The starting design is a 94-residue helical minibinder modelled against the transcriptional regulator SlyA from Planctomycetia.

Target: MLQYDFENSLGYWLTTTHQSYMRLFNERLAPHGITFRQAQLLGWLAIDGPMSQTELAARMLVEPPSLVGILDRAEQAKLIERRPCPNDRRVKQIHALPSAKKTWKQIAEVGREIRKQAMEGLTENEIRTLQRLLVKVRENVSPQTADTR

Starting binder: SKLSPWEIVDEMFYLLLELLAYYFDDDDDDDDDDEEDKAAARKLRKQLREYAKKLGLPPPAGADADEDGLSAAESRAISKGWLEFIRRARRRFQ

Predicted starting complex, target first:
Amino acid sequence: MLQYDFENSLGYWLTTTHQSYMRLFNERLAPHGITFRQAQLLGWLAIDGPMSQTELAARMLVEPPSLVGILDRAEQAKLIERRPCPNDRRVKQIHALPSAKKTWKQIAEVGREIRKQAMEGLTENEIRTLQRLLVKVRENVSPQTADTR
Amino acid sequence: SKLSPWEIVDEMFYLLLELLAYYFDDDDDDDDDDEEDKAAARKLRKQLREYAKKLGLPPPAGADADEDGLSAAESRAISKGWLEFIRRARRRFQ
């Protein structure tokens, strides 16, 4: 029987670390009635303003059909609403509502807490090195485009 | 204690996250904005400028003065400028 040592795989550590980070986010957001995906969509709307579902899906790196349920729940929770685009009334734009301010502040606080926990026991130099190495790895495995950074 | 340049950039990122809470869109943003919210946002923008000065770097375009009459769209554009500033500063100080 062949054995594969997953613990010598960079991909194993990237995947399991991401999954652990995501799980912790969802656990800490759950008492506030928020999922990590809702946190992502609010962040993009805060930074870039209102946008179409297709544009938001591209930012979140999900397929547009996958976003439908997330948006429906966010609208039901009064975090967002859909409005006709002023420049093309056939297109709906997704807007973050003022009632999402408190939710976003909770998300930002959870994000700060999780970063502090994730960095426990690491020196400043180790944190900087880790971030630099992850950026390099991501660049090596990403397609080249005019907008890729 | 005195923060390293790397710690300053890290603090600026969290200040920016806090600032973004004040720029969620609504239909009547100039009339419905709380004076307390405007004052809080102004304080956060000032803190970002002070940290940029400590790093010896100019603030992004439009962020070198504090303006209270900005639309949500204008405020988001300045915040994107701060995000780009932070990205460049992280690369410089790593």

The binder's first helix lies along the target's helices, with W6 against SlyA's E124, I127 and R128, and D10 and E11 forming salt bridges to its R115 and R112. Further along, binder residues L17, L20, A21 and F24 cover a patch around the target's A46, I47, W104 and K105. The third helix adds R76, K80 and L83 beside SlyA's A46 to G49. All structures and binding effects here are computed estimates that only experiments could confirm.

## Mutant 1: A21->L

A21->L is predicted to diminish binding. This first-helix alanine rests against the target's K105, and with leucine in its place the complex cannot be modelled reliably. The larger side chain may be hard to accommodate, so the starting sequence remains the working design.

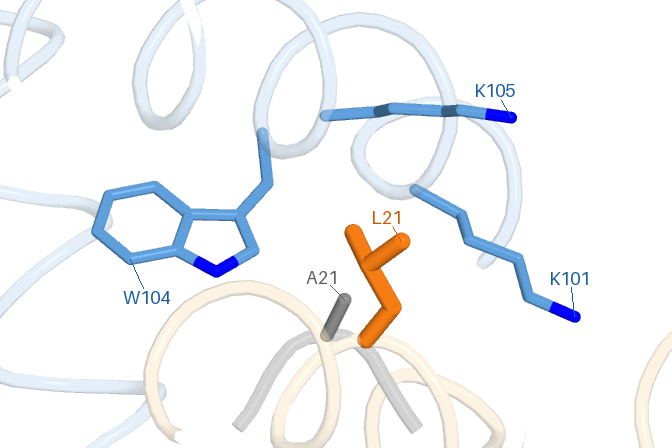
A21->L beside target K101, W104 and K105, with the old side chain gray, the new one orange and target residues blue. Here and below, any dashes link polar atoms that lie close in one sampled model; some don't hold up in repeat predictions, and the text doesn't count them.

## Mutant 2: S4->D

S4->D, in the opening loop, is predicted to leave binding essentially unchanged. Serine hydrogen-bonds to target E124, whereas aspartate only grazes target R128. The binder's W6 also loses contact with SlyA's E124, and Y22 its hydrogen bond to SlyA's K105. These interactions seem dispensable, but the substitution offers no advantage and is dropped.

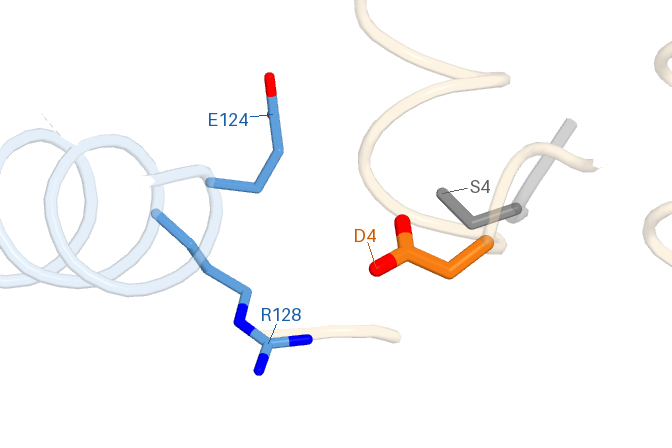
S4->D with target E124 and R128.

## Mutant 3: K54->E

The second-helix substitution K54->E is predicted to boost binding. Neither residue touches the target consistently, although the binder's L20 now reaches target W104. The charge reversal may act indirectly, as no contact at position 54 explains the gain. E54 enters the working design.

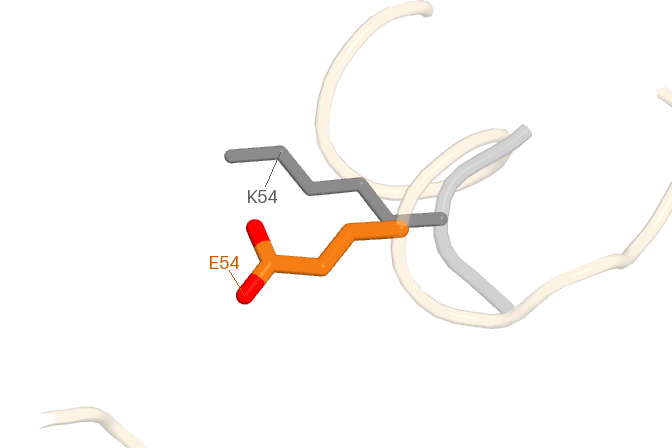
K54->E, with no target residue close enough to draw.

## Mutant 4: A21->L

On the E54 background, A21->L is predicted to diminish binding. Leucine extends alanine's contact with target K105 to include K101 and W104, and binder L17 also settles against that tryptophan. Binder Y22, however, stops leaning on the target's K105. More contact need not mean a better fit, and both leucine mutants suggest limited room here. A21 stays.

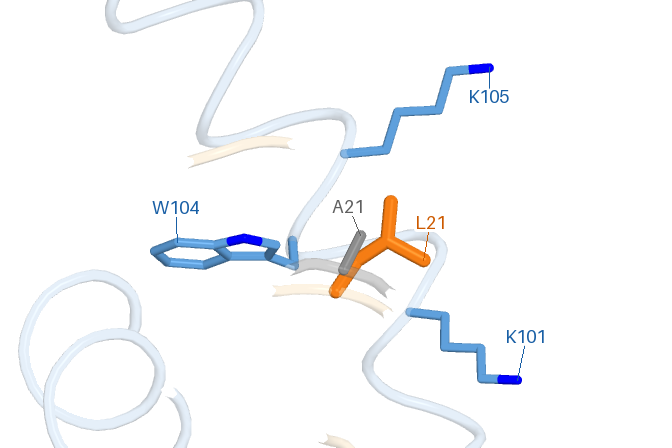
A21->L among target K101, W104 and K105.

## Mutant 5: L20->K and K80->L

Together, L20->K and K80->L are predicted to diminish binding sharply. L20 had covered target A46, I47 and W104, while K80 lay against target I47 and paired with D48. The mutant has no dependable binding mode. A charge on that hydrophobic patch could be costly, as could losing the polar tip at 80, but the effects cannot be separated. Neither is kept.

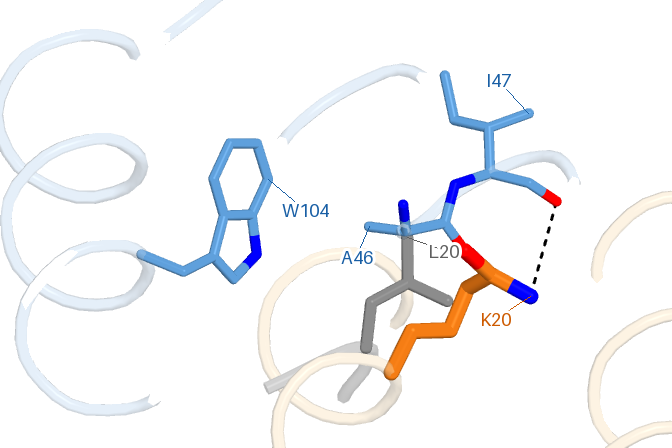
L20->K with target A46, I47 and W104.

## Mutant 6: F24->I

F24->I, just past the first helix, is predicted to boost binding. Isoleucine retains phenylalanine's contacts with target A46, A100, K101 and W104, and trades A96 for L42. Binder D25 comes against target P98, while L20 leaves target W104. A compact, branched hydrophobic group apparently suits this pocket better than a flat ring. I24 is carried forward.

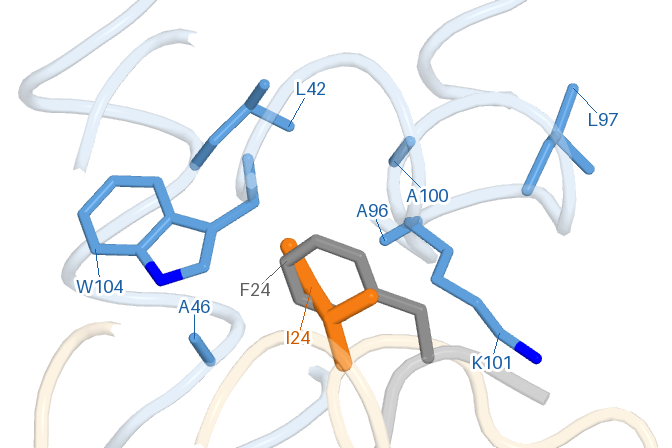
F24->I surrounded by target L42, A46, A96, L97, A100, K101 and W104.

## Mutant 7: W6->R

With W6->R, binding is predicted to diminish. Tryptophan spreads across target E124, I127 and R128. Arginine keeps the latter two and hydrogen-bonds to target Q131, but brings its positive charge close to R128. The binder's A21, R76 and F93 also lose contacts. Repulsion and the loss of a broad ring probably outweigh the new bond, and W6 is retained.

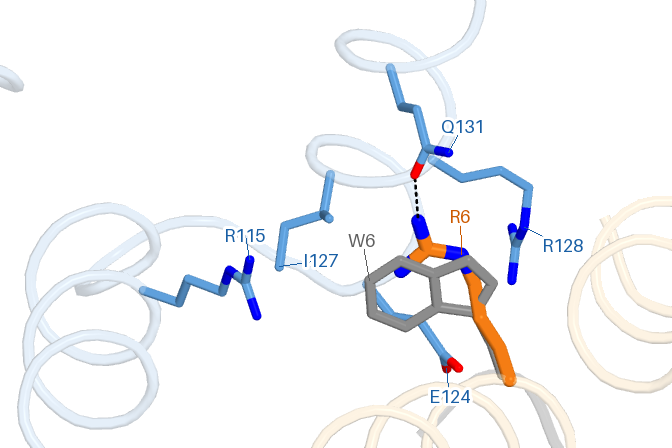
W6->R near target R115, E124, I127, R128 and Q131.

## Mutant 8: R76->M

R76->M, in the third helix, is predicted to diminish binding greatly. Arginine lies against target A46 and G49, while the methionine mutant yields no trustworthy placement. Methionine is also long and flexible, so arginine's charged end may matter, though its contacts do not show how. R76 stays.

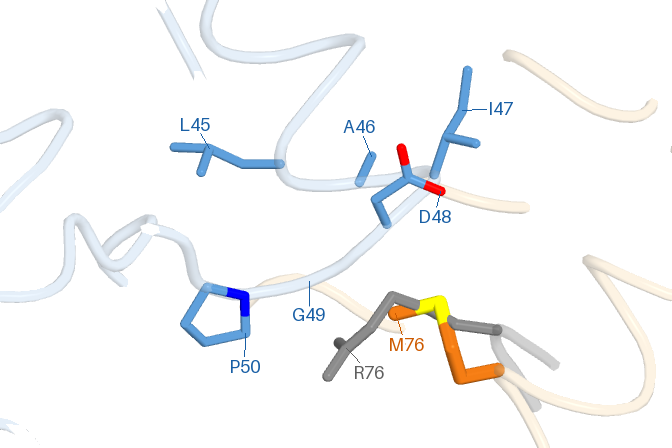
R76->M beside target L45 through P50.

## Mutant 9: Y23->N and A40->E

The pair Y23->N and A40->E is predicted to boost binding. Y23 had no lasting target contact, but asparagine nestles against target A46 and hydrogen-bonds to its backbone, a natural role for a short amide. Position 40, in the second helix, remains off the interface.

Elsewhere, binder E18 gains a salt bridge to target R112, and E7 and L20 meet SlyA's E124 and W104, while I24, D25 and L83 shed some contact. N23 offers a plausible explanation, but neither substitution is tested alone. Both join the working design.

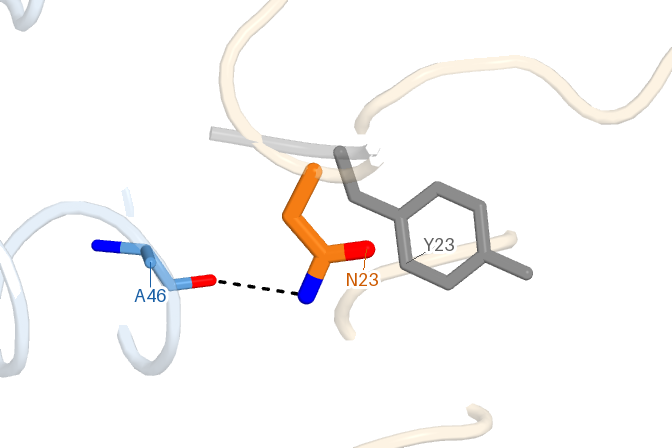
Y23->N next to target A46.

## Mutant 10: F13->E and R90->Y

Combining F13->E and R90->Y is predicted to diminish binding. Neither residue at first-helix position 13 engages the target steadily, and third-helix tyrosine loses arginine's faint touch on target Q131. Binder D25 pairs with target K101, but E18 loses target R112 and E7 its packing on target E124. The cost may be indirect and cannot be assigned to either substitution. Both are discarded.

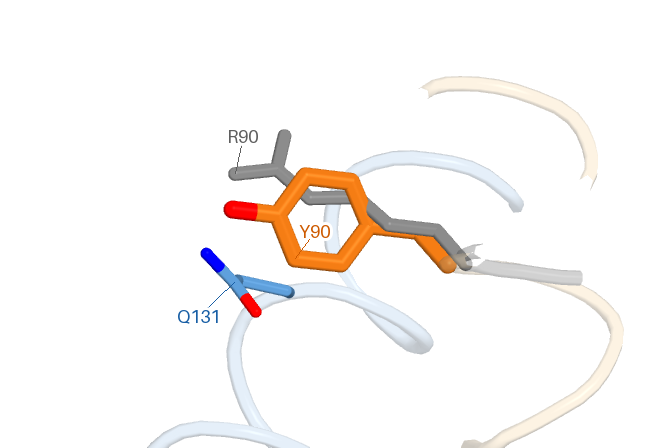
R90->Y with target Q131.

## Mutant 11: D33->E and K80->R

D33->E with K80->R is predicted to make little difference to binding. Loop position 33 stays clear of the target. At 80, arginine still lies on target I47 but exchanges lysine's salt bridge to target D48 for a hydrogen bond to the I47 backbone. This may be an even trade, and the working design is unchanged.

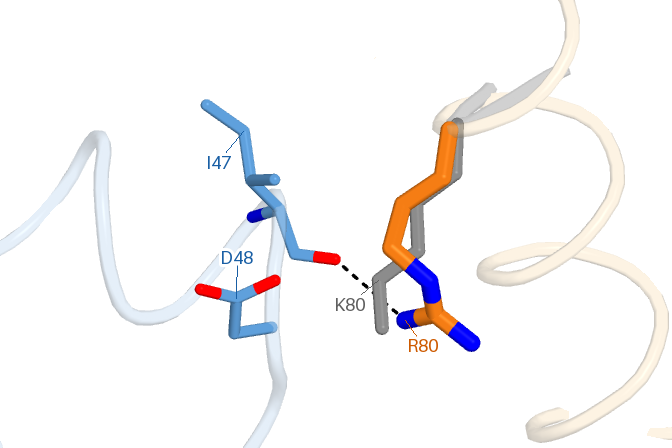
K80->R with target I47 and D48.

## Mutant 12: D25->G and K80->R

D25->G with K80->R is predicted to boost binding. R80 makes the same exchange as before. In the loop, D25 had no stable partner, whereas glycine just brushes target A96, L97 and P98. Comparison with the previous mutant points toward glycine, whose flexibility might ease the turn, although that mutant also carried E33 and glycine is never tested alone. Both substitutions are adopted.

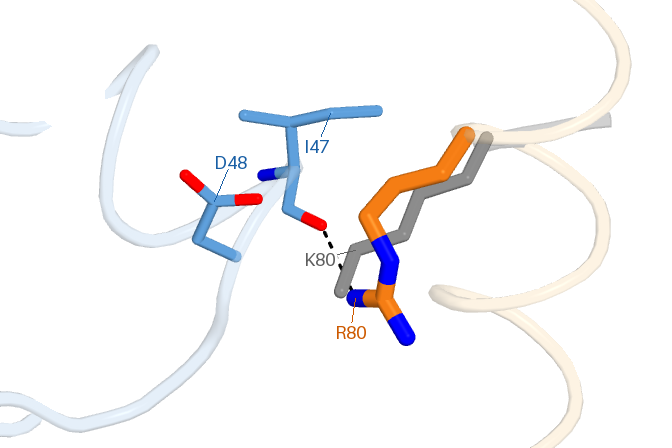
K80->R alongside target I47 and D48.

## Mutant 13: L17->A and E18->V

Binding is predicted to diminish with L17->A and E18->V in the first helix. Position 17 keeps its hydrogen bond to target W104, which uses the binder's backbone. Valine at 18 cannot pair with target R112 and only skims A108. Binder Y14 shifts from target R115 toward E109, and D37 loses a salt bridge to target K105. The missing acid is a plausible cause, but the pair leaves this open. Neither is kept.

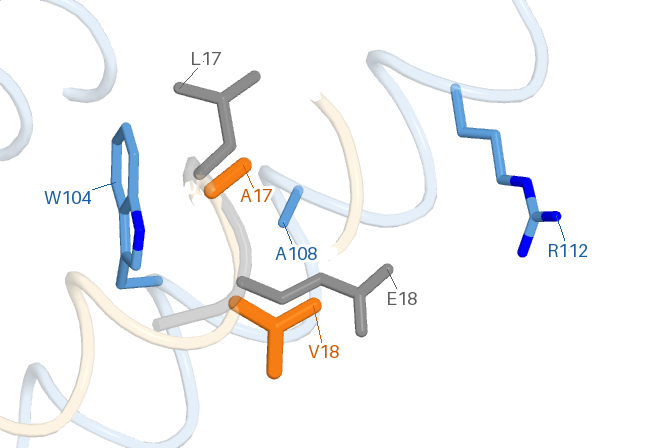
L17->A and E18->V with target W104, A108 and R112.

## Mutant 14: F13->E

On its own, F13->E is predicted to diminish binding. Glutamate now forms a salt bridge with target R115, where phenylalanine had no steady contact. However, binder R90 ends up near that same positive residue, and D37 loses its pairing with target K105. Since both E13 mutants fare worse, phenylalanine may support the binder's own fold. F13 stays.

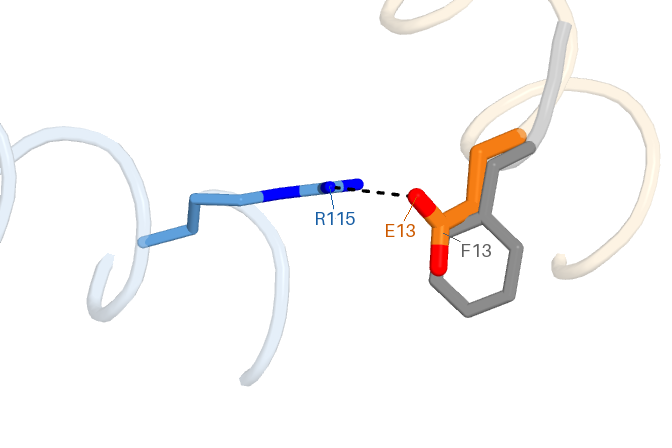
F13->E with target R115.

## Mutant 15: E18->V

E18->V alone is predicted to diminish binding. The salt bridge to target R112 again gives way to a glancing contact with A108, and binder E7, R76 and Q94 lose contacts too. This substitution is thus harmful without L17->A, suggesting that an acid suits this basic stretch of the target. E18 remains.

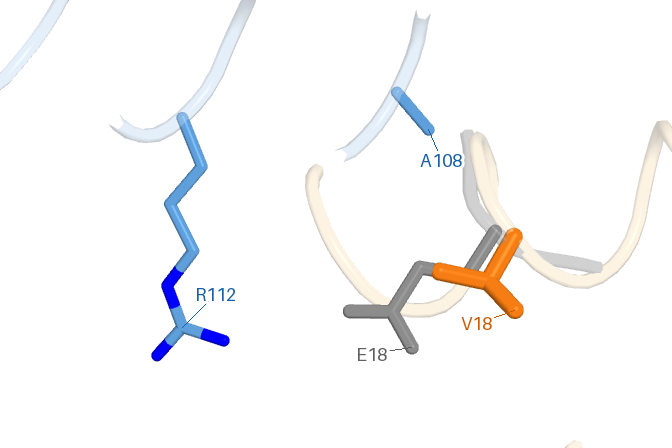
E18->V near target A108 and R112.

## The final design

Mutant 12 is the best design overall, carrying Y23->N, F24->I, D25->G, A40->E, K54->E and K80->R. It has a confidently modelled interface and is predicted to bind much better than the start.

Final binder: SKLSPWEIVDEMFYLLLELLAYNIGDDDDDDDDDEEDKAEARKLRKQLREYAKELGLPPPAGADADEDGLSAAESRAISRGWLEFIRRARRRFQ

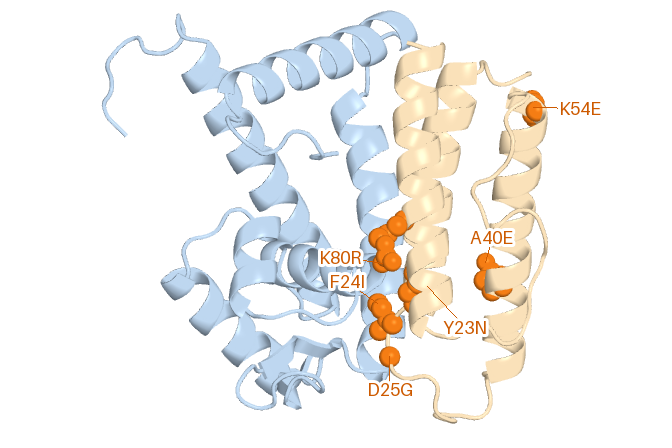
The final complex, with the target pale blue, the binder pale orange and side chains that differ from the start as orange spheres.

## What SlyA wants from a binder

The predictions favor hydrophobic side chains of the right size around target A46, W104 and K105: leucine at binder position 20, a small alanine at 21 and isoleucine at 24. They favor a broad aromatic at 6 against target I127 and R128, and an acid at 18 facing target R112. The acids D10, E11 and D37 also meet basic target residues, though they are untested.

Along target A46 to G49, the models prefer arginine at 76 and accept lysine or arginine at 80. N23 and R80 hydrogen-bond to the target's backbone there, but they, like G25 and E40, are supported only in combination. E54 helps from outside the interface.

The predictions argue against extra bulk at 21, a positive charge at 6, methionine at 76, valine at 18, and K20 combined with L80. They also disfavor glutamate at 13, even when it forms a new salt bridge.